# Side-chain substitutions in a minibinder against a Flavobacterium thiosulfate sulfurtransferase

Target sequence: MKSKILFSTIFFFTLFFSYAQIKTVEVNAFAKEIKTTQKPQILDVRTPEEFAGGHIDNAANIDWQNENFVKNTEKLDKNKPVYVYCRSGKRSLKASEKLEELGFKKIYNLDGGYLQWNAESTKTAK

Starting 91-residue binder: SQEMIEYYKMLLRSLRRRLRRFSPALIFHTGQTIFNAKMLKETSSSEFKALFTSNIIKALANIKAVTPLIISILEQIERAEEKLKREKAQQ

Co-folded model of the target and the binder:
Amino acid sequence: MKSKILFSTIFFFTLFFSYAQIKTVEVNAFAKEIKTTQKPQILDVRTPEEFAGGHIDNAANIDWQNENFVKNTEKLDKNKPVYVYCRSGKRSLKASEKLEELGFKKIYNLDGGYLQWNAESTKTAK
Amino acid sequence: SQEMIEYYKMLLRSLRRRLRRFSPALIFHTGQTIFNAKMLKETSSSEFKALFTSNIIKALANIKAVTPLIISILEQIERAEEKLKREKAQQ
């Protein structure tokens, strides 16, 4: 009994696992999260040409396909939420996974990307 | 469209990969809870009762920490599977 109990407790050590969150959410949830976040970090990972043609208000453009993507994200606060989008969701999903690797704790990916954002904005603008 | 089908397949692969990363933690701490509960039932020693109780509390705290993340991933998988099905039906 005593040696089995002692052996069991020897394997009890506290590993602190940081559980990062990537959450892919629809437009309404994405907009709601941004609205309830103070100074939200909104990241448009499309090309500069796509960004110039229209983007989510207050988004910073950091092109996922640019070789300096990682360096360009250095100014972002890893302990605050980041809201990531691209045109349709593919690039922003990949960018979200990279941001998780870099230590970002809360990452929101926009399902359907800027295409779906525009579609929903047209409905609400009436 | 074919582009959206490929996107949802990508999303599902990412979600399933992340589920596989978190599930072992849940399995481990559940096993620790069961084991220590069995030991608690079998001992009459107040020292060992305190030890097994402490181990159960720690295991349950870890289960509590990881459970919302796993639930969120499962909900996202369900939604992504539904959307993929709808996109294929439009083909």

On this thiosulfate sulfurtransferase, the site combines a helix bearing Lys90, Leu93, Glu97 and Glu100, a strand from Gln21 to Thr24, and loops carrying Tyr19, Arg87 and Asp111. Both binder helices contact the target. All structures and binding outcomes here are computer predictions, not measurements.

Each candidate is made from, and compared with, the reference, meaning the best design so far.

## 1. R17K

R17K makes no appreciable difference in silico, and the reference stands. Arg17, on the binder's first helix, forms a salt bridge with target Glu97. Lysine keeps the charge but holds no steady contact, suggesting that this bridge is dispensable.

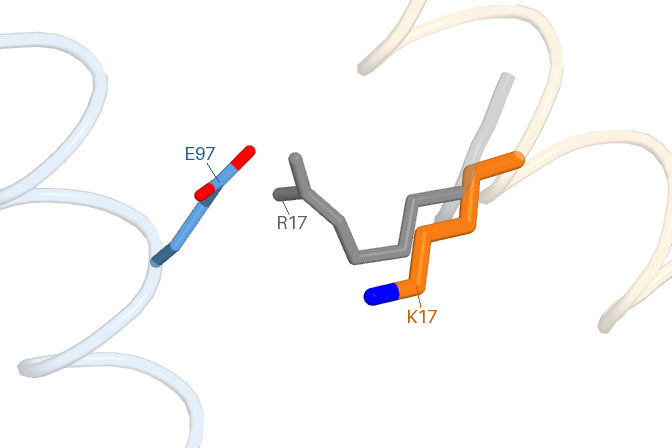
R17K beside target Glu97, with the old side chain gray, the new one orange and target residues blue. The close-ups each come from a single predicted structure, whose polar contacts are dashed; the text goes by what most predictions agree on, which may be fewer bonds.

## 2. N55F

N55F outperforms the reference in silico and replaces it. Asn55, on the second helix, rests against target Phe12, whereas the larger, nonpolar Phe55 has no lasting target contact. The contacts do not explain the gain.

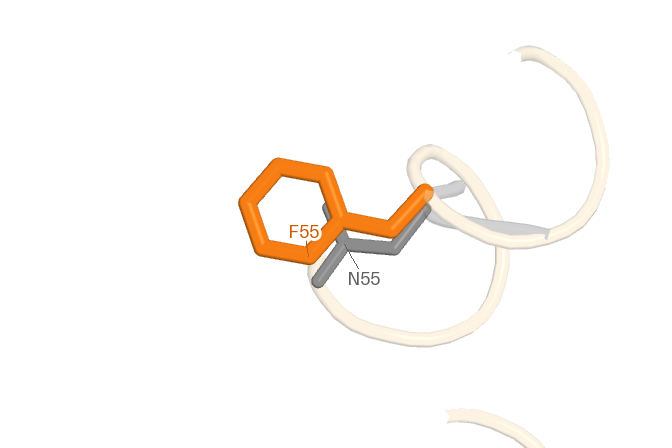
N55F, with the old binder laid onto the new pose and no target residue near enough to draw.

## 3. F22L and K83Q

With F22L and K83Q, predicted binding is essentially unchanged, and neither is kept. Leu22, on the first helix, lies against target Tyr19 as phenylalanine does. On the second helix, neutral Gln83 gives up lysine's salt bridges to target Glu26 and Asp111. New contacts may compensate: binder Glu6 pairs with target Lys90, and binder Phe28 and His29 meet target Phe17.

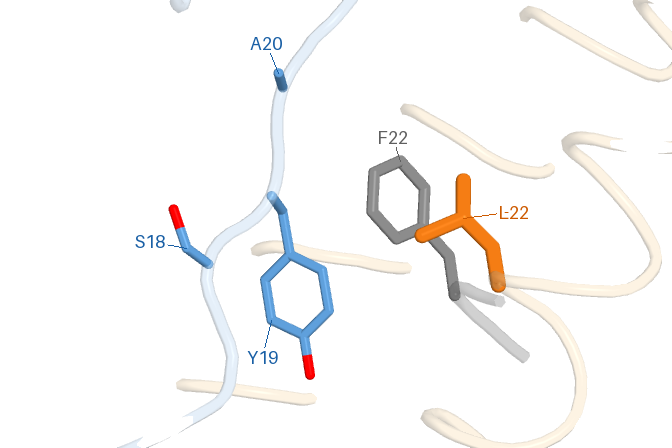
F22L beside target Ser18, Tyr19 and Ala20.

## 4. F22S

F22S underperforms in silico and is dropped. The small, polar serine loses the contact with target Tyr19, and binder His29 loses its hydrogen bond to that residue. Since leucine preserves the packing, position 22 seems to need nonpolar bulk, though not necessarily a ring.

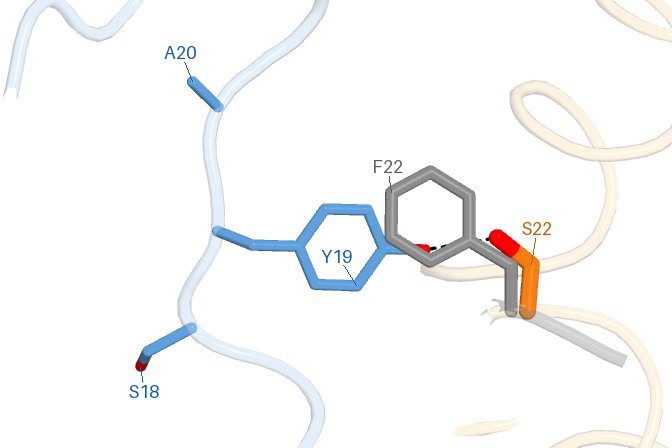
F22S beside target Ser18, Tyr19 and Ala20.

## 5. E3Y and Y7Q

Together, E3Y and Y7Q are expected to hurt severely and are discarded. Early in the first helix, Glu3 forms a salt bridge with target Arg87 and a hydrogen bond with Ser88. Binder Tyr7 covers target Gly89 and Lys90 and hydrogen-bonds to Asp111. The candidate cannot be placed reliably on the target, and the loss of either the charge or the ring could be responsible.

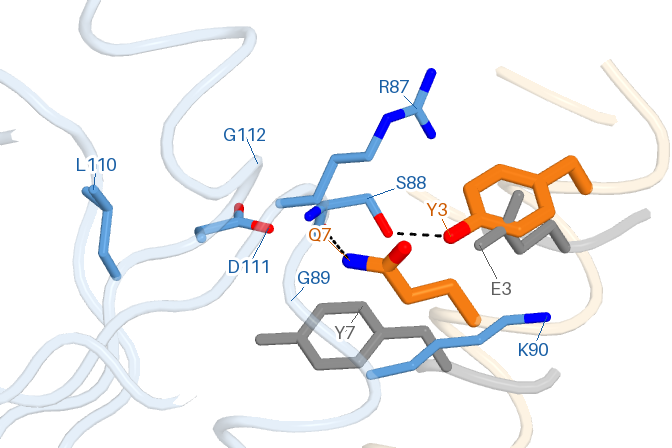
E3Y and Y7Q near target Arg87, Ser88, Gly89, Lys90 and Asp111.

## 6. R79S

R79S performs on a par with the reference in silico and is not adopted. Arg79, on the second helix, only grazes target Thr24, and serine makes no steady contact. The long, charged side chain apparently contributes little.

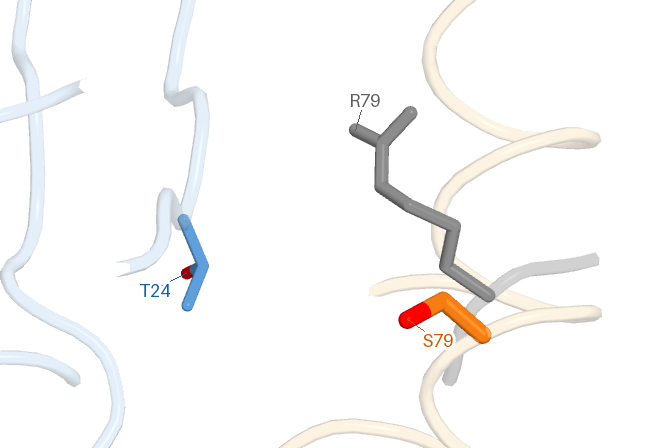
R79S beside target Thr24.

## 7. L11I

L11I is expected to hurt, so leucine stays. From the first helix, Leu11 touches both target Thr24 and Leu93, but isoleucine reaches only Leu93. Binder Glu3 also loses its bonds to target Arg87 and Ser88. New contacts, including salt bridges from binder Arg79 to target Glu26 and Asp111, do not offset this. Branching closer to the backbone probably spoils the fit.

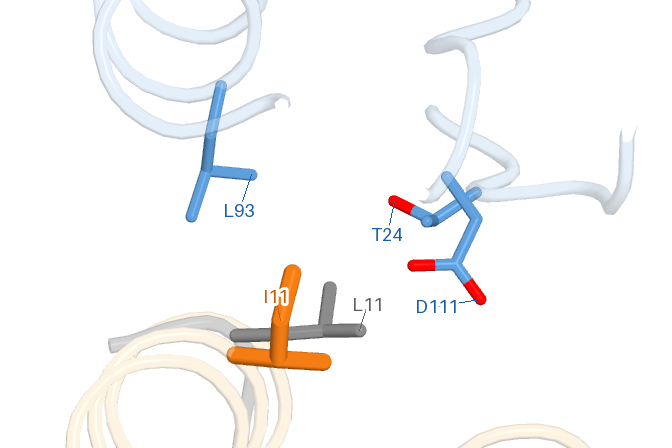
L11I among target Thr24, Leu93 and Asp111.

## 8. E6D

E6D is about neutral in silico, and the reference is retained. Both acids at this first-helix position merely brush target Lys90, so shortening the side chain has little to disrupt. Elsewhere, binder His29 gains contact with target Phe17.

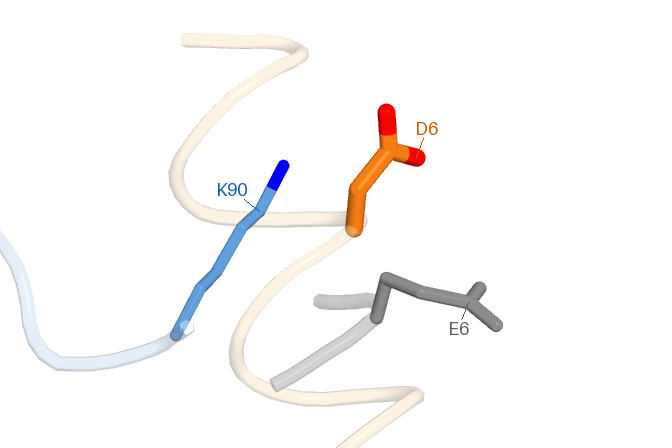
E6D beside target Lys90.

## 9. E3R and S14T

The candidate with E3R and S14T underperforms by a wide margin in silico and is set aside. Arg3 puts a positive charge near target Arg87, replacing a salt bridge with likely repulsion. On the same helix, Thr14 keeps serine's contact with target Leu93 and touches Glu97, but loses the hydrogen bond to it. Charge reversal is a plausible cause, although neither substitution is isolated.

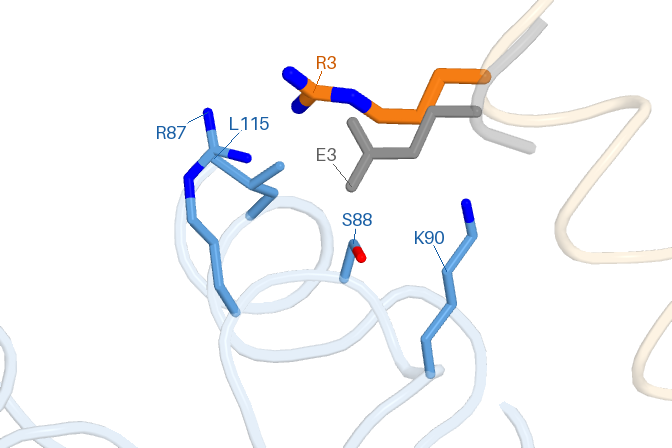
E3R near target Arg87, Ser88 and Lys90.

## 10. Q76R

Q76R is expected to hurt substantially and is not kept. Gln76, on the second helix, lies against target Lys23 and hydrogen-bonds to the Thr24 backbone. Arginine keeps that bond and adds a salt bridge to target Asp111, but leaves Lys23. Binder His29 and Leu69 both lose target Tyr19. The longer side chain may shift the binder, costing more than the new bridge returns.

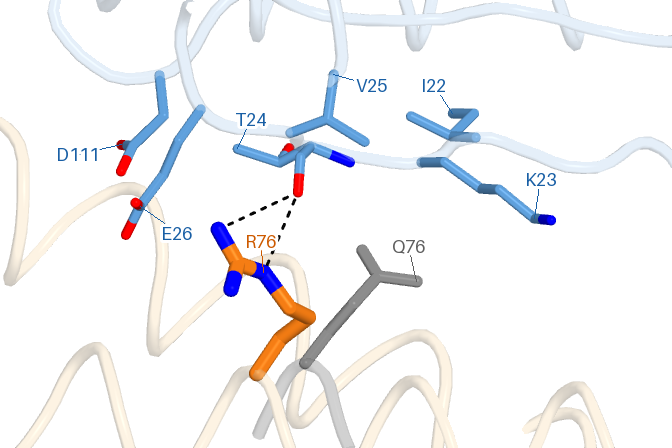
Q76R along target Ile22 to Glu26, with Asp111.

## 11. R18L

R18L underperforms heavily in silico, so arginine remains. From the first helix, Arg18 hydrogen-bonds to the backbone of target Ala20, rests on Ile22 and forms a salt bridge with Glu100. Leucine can make neither polar interaction, which may be why the candidate has no dependable binding arrangement.

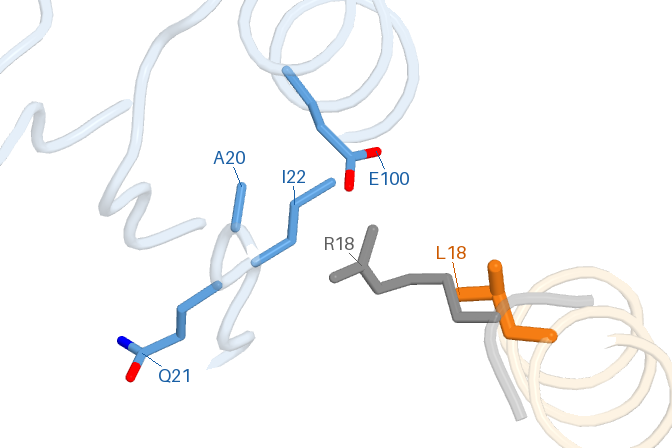
R18L, laid onto the earlier design's pose, near target Ala20, Gln21, Ile22 and Glu100.

## 12. E3Y and Q32L

E3Y with Q32L is expected to hurt, and both are dropped. Tyr3 retains the hydrogen bond to target Ser88 and leans on Ser88 and Lys90, but lacks the Arg87 salt bridge. Position 32, further along the first helix, has no steady contact with either side chain, making the lost bridge the likelier cause. The steeper decline in candidate 5 hints that Y7Q carries its own cost.

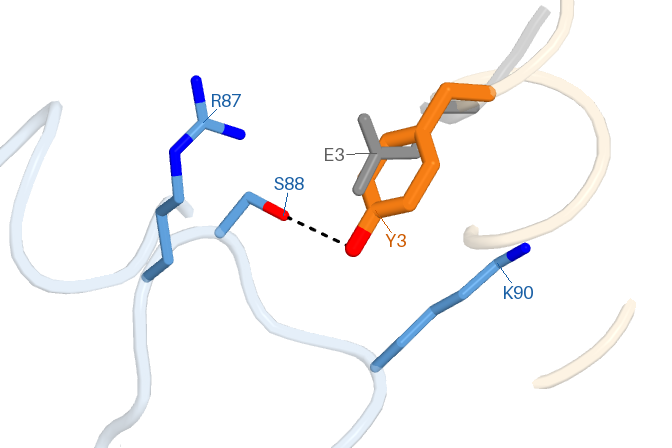
E3Y near target Arg87, Ser88 and Lys90.

## 13. S14D and R18W

Combining S14D and R18W gives a candidate that greatly underperforms in silico and is discarded. Asp14 sets a negative charge beside target Glu97, where serine offers a hydrogen bond. Trp18 covers target Ala20, Ile22 and Glu100 without arginine's backbone bond or salt bridge. Either change could be damaging, and a new bridge from binder Glu6 to target Lys90 does not rescue the pair.

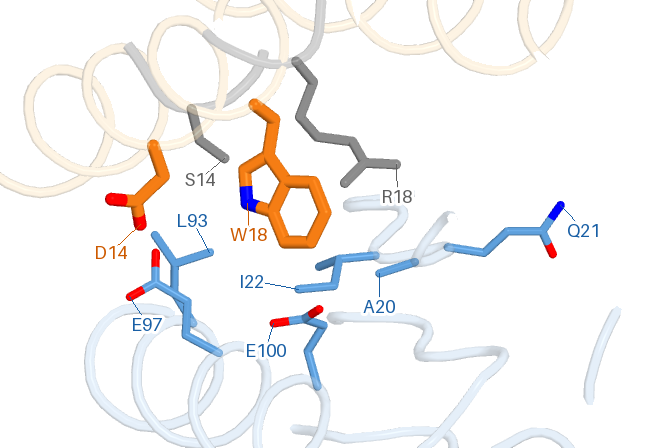
S14D and R18W near target Ala20, Ile22, Leu93, Glu97 and Glu100.

## 14. Y7F

Y7F is expected to help, and the candidate becomes the reference. Removing the hydroxyl ends this residue's hydrogen bond to target Asp111, but the ring still covers Gly89 and Lys90 and now also presses on Leu93 and Asp111. Binder Tyr8 takes over hydrogen bonding to target Asp111, while binder Gln76 gains a bond to the backbone of target Ile22. The ring's packing appears to matter more than its hydroxyl.

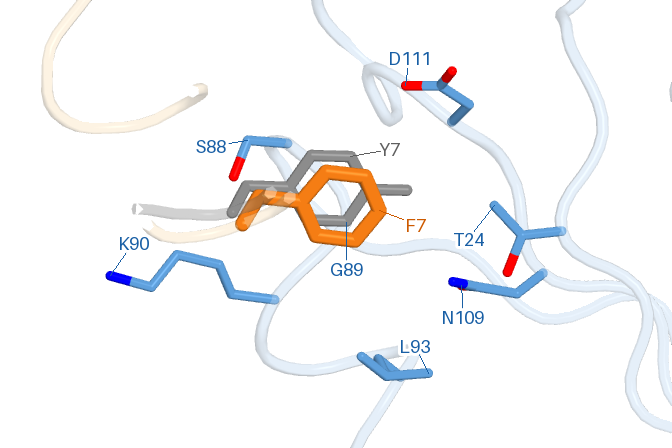
Y7F among target Gly89, Lys90, Leu93 and Asp111.

## 15. G31L and N36H

G31L with N36H roughly matches the reference in silico, so the pair is not adopted. Both lie late in the first helix, where neither original residue steadily contacts the target. Leu31 also stays clear, while His36 gains a hydrogen bond to target Ser8 without evident benefit.

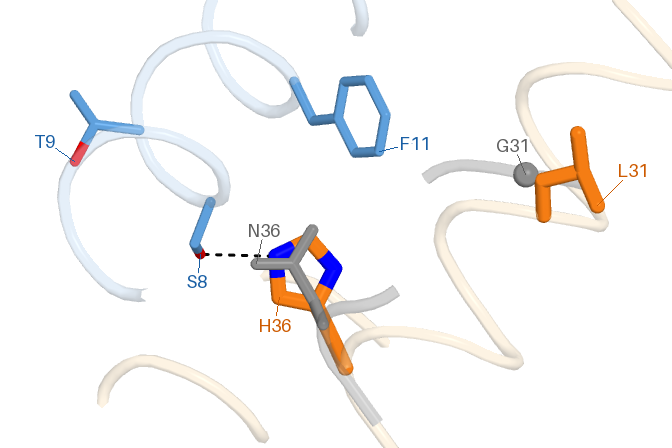
G31L and N36H, with target Ser8, Thr9 and Phe11.

## 16. A59F

A59F is expected to hurt badly, and alanine is retained. Ala59, on the second helix, has no steady target contact, yet phenylalanine leaves the complex without a reliable predicted arrangement. The contacts offer no explanation, though a bulky ring might crowd the binder's own helices or the nearby target chain.

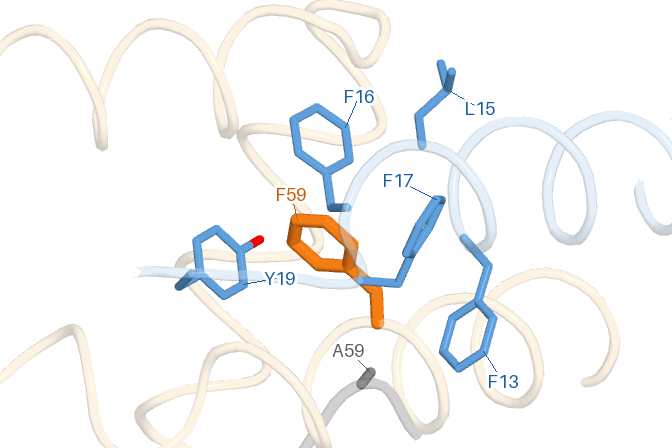
A59F, laid onto the earlier design's pose, near target Phe13, Leu15, Phe16, Phe17 and Tyr19.

## 17. G31L and L74K

The candidate with G31L and L74K outperforms the reference in silico, and both are carried forward. Neither position 31 nor second-helix position 74 steadily touches the target, before or after. Binder His29 gains target Phe17, binder Met10 loses target Leu93, and binder Gln76 loses its bond to target Ile22. These shifts do not clearly explain the gain. Leucine favors a helix more than glycine does, but G31L also appears in the neutral candidate 15, and neither substitution is tested alone.

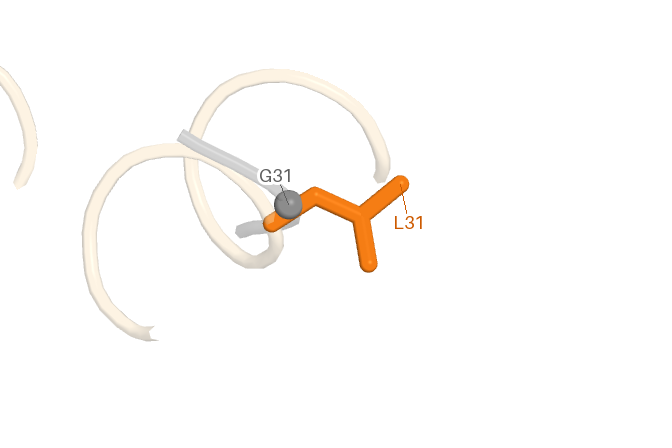
G31L, with no target residue near enough to draw.

## Final design and what the predictions favor

The best design is candidate 17, which carries Y7F, G31L, N55F and L74K. It far outperforms the starting binder in silico, with a confidently predicted interface.

Final sequence: SQEMIEFYKMLLRSLRRRLRRFSPALIFHTLQTIFNAKMLKETSSSEFKALFTSFIIKALANIKAVTPLIISIKEQIERAEEKLKREKAQQ

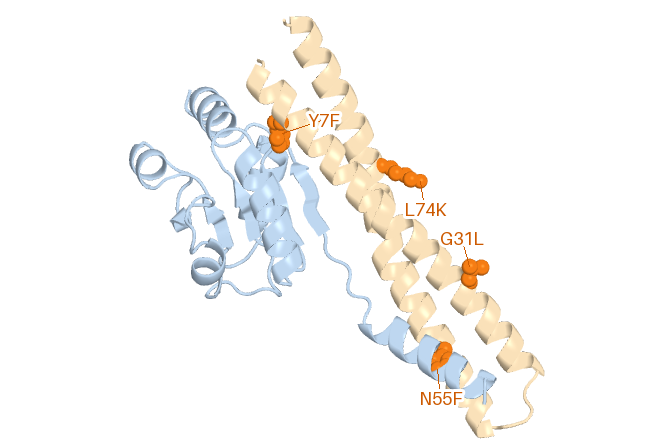
The final complex, with the target pale blue, the binder pale orange and side chains that differ from the start as orange spheres.

The predictions favor a first helix that combines matched charges with well-fitted nonpolar groups. Position 3 suits an acid facing target Arg87, and position 18 an arginine linking target Ala20, Ile22 and Glu100. Between them, the binder's Phe7 and Leu11 pack around target Leu93, while its small, neutral Ser14 hydrogen-bonds to target Glu97. The evidence for positions 3 and 14 comes only from paired substitutions. Position 22 needs nonpolar bulk against target Tyr19, and the second helix does better with glutamine than arginine at position 76, beside the target's strand.

Binder positions 6, 17 and 79 tolerate the changes tried, as does 83 in combination. The retained residues at 31, 55 and 74 make no steady target contact, so any benefit is presumably indirect.

The predictions argue against like charges beside target Arg87 or Glu97, and, on the binder, against hydrophobic replacements for Arg18, isoleucine at 11, serine at 22 and a bulky ring at 59. An added salt bridge is not expected to help if it comes at the expense of established contacts.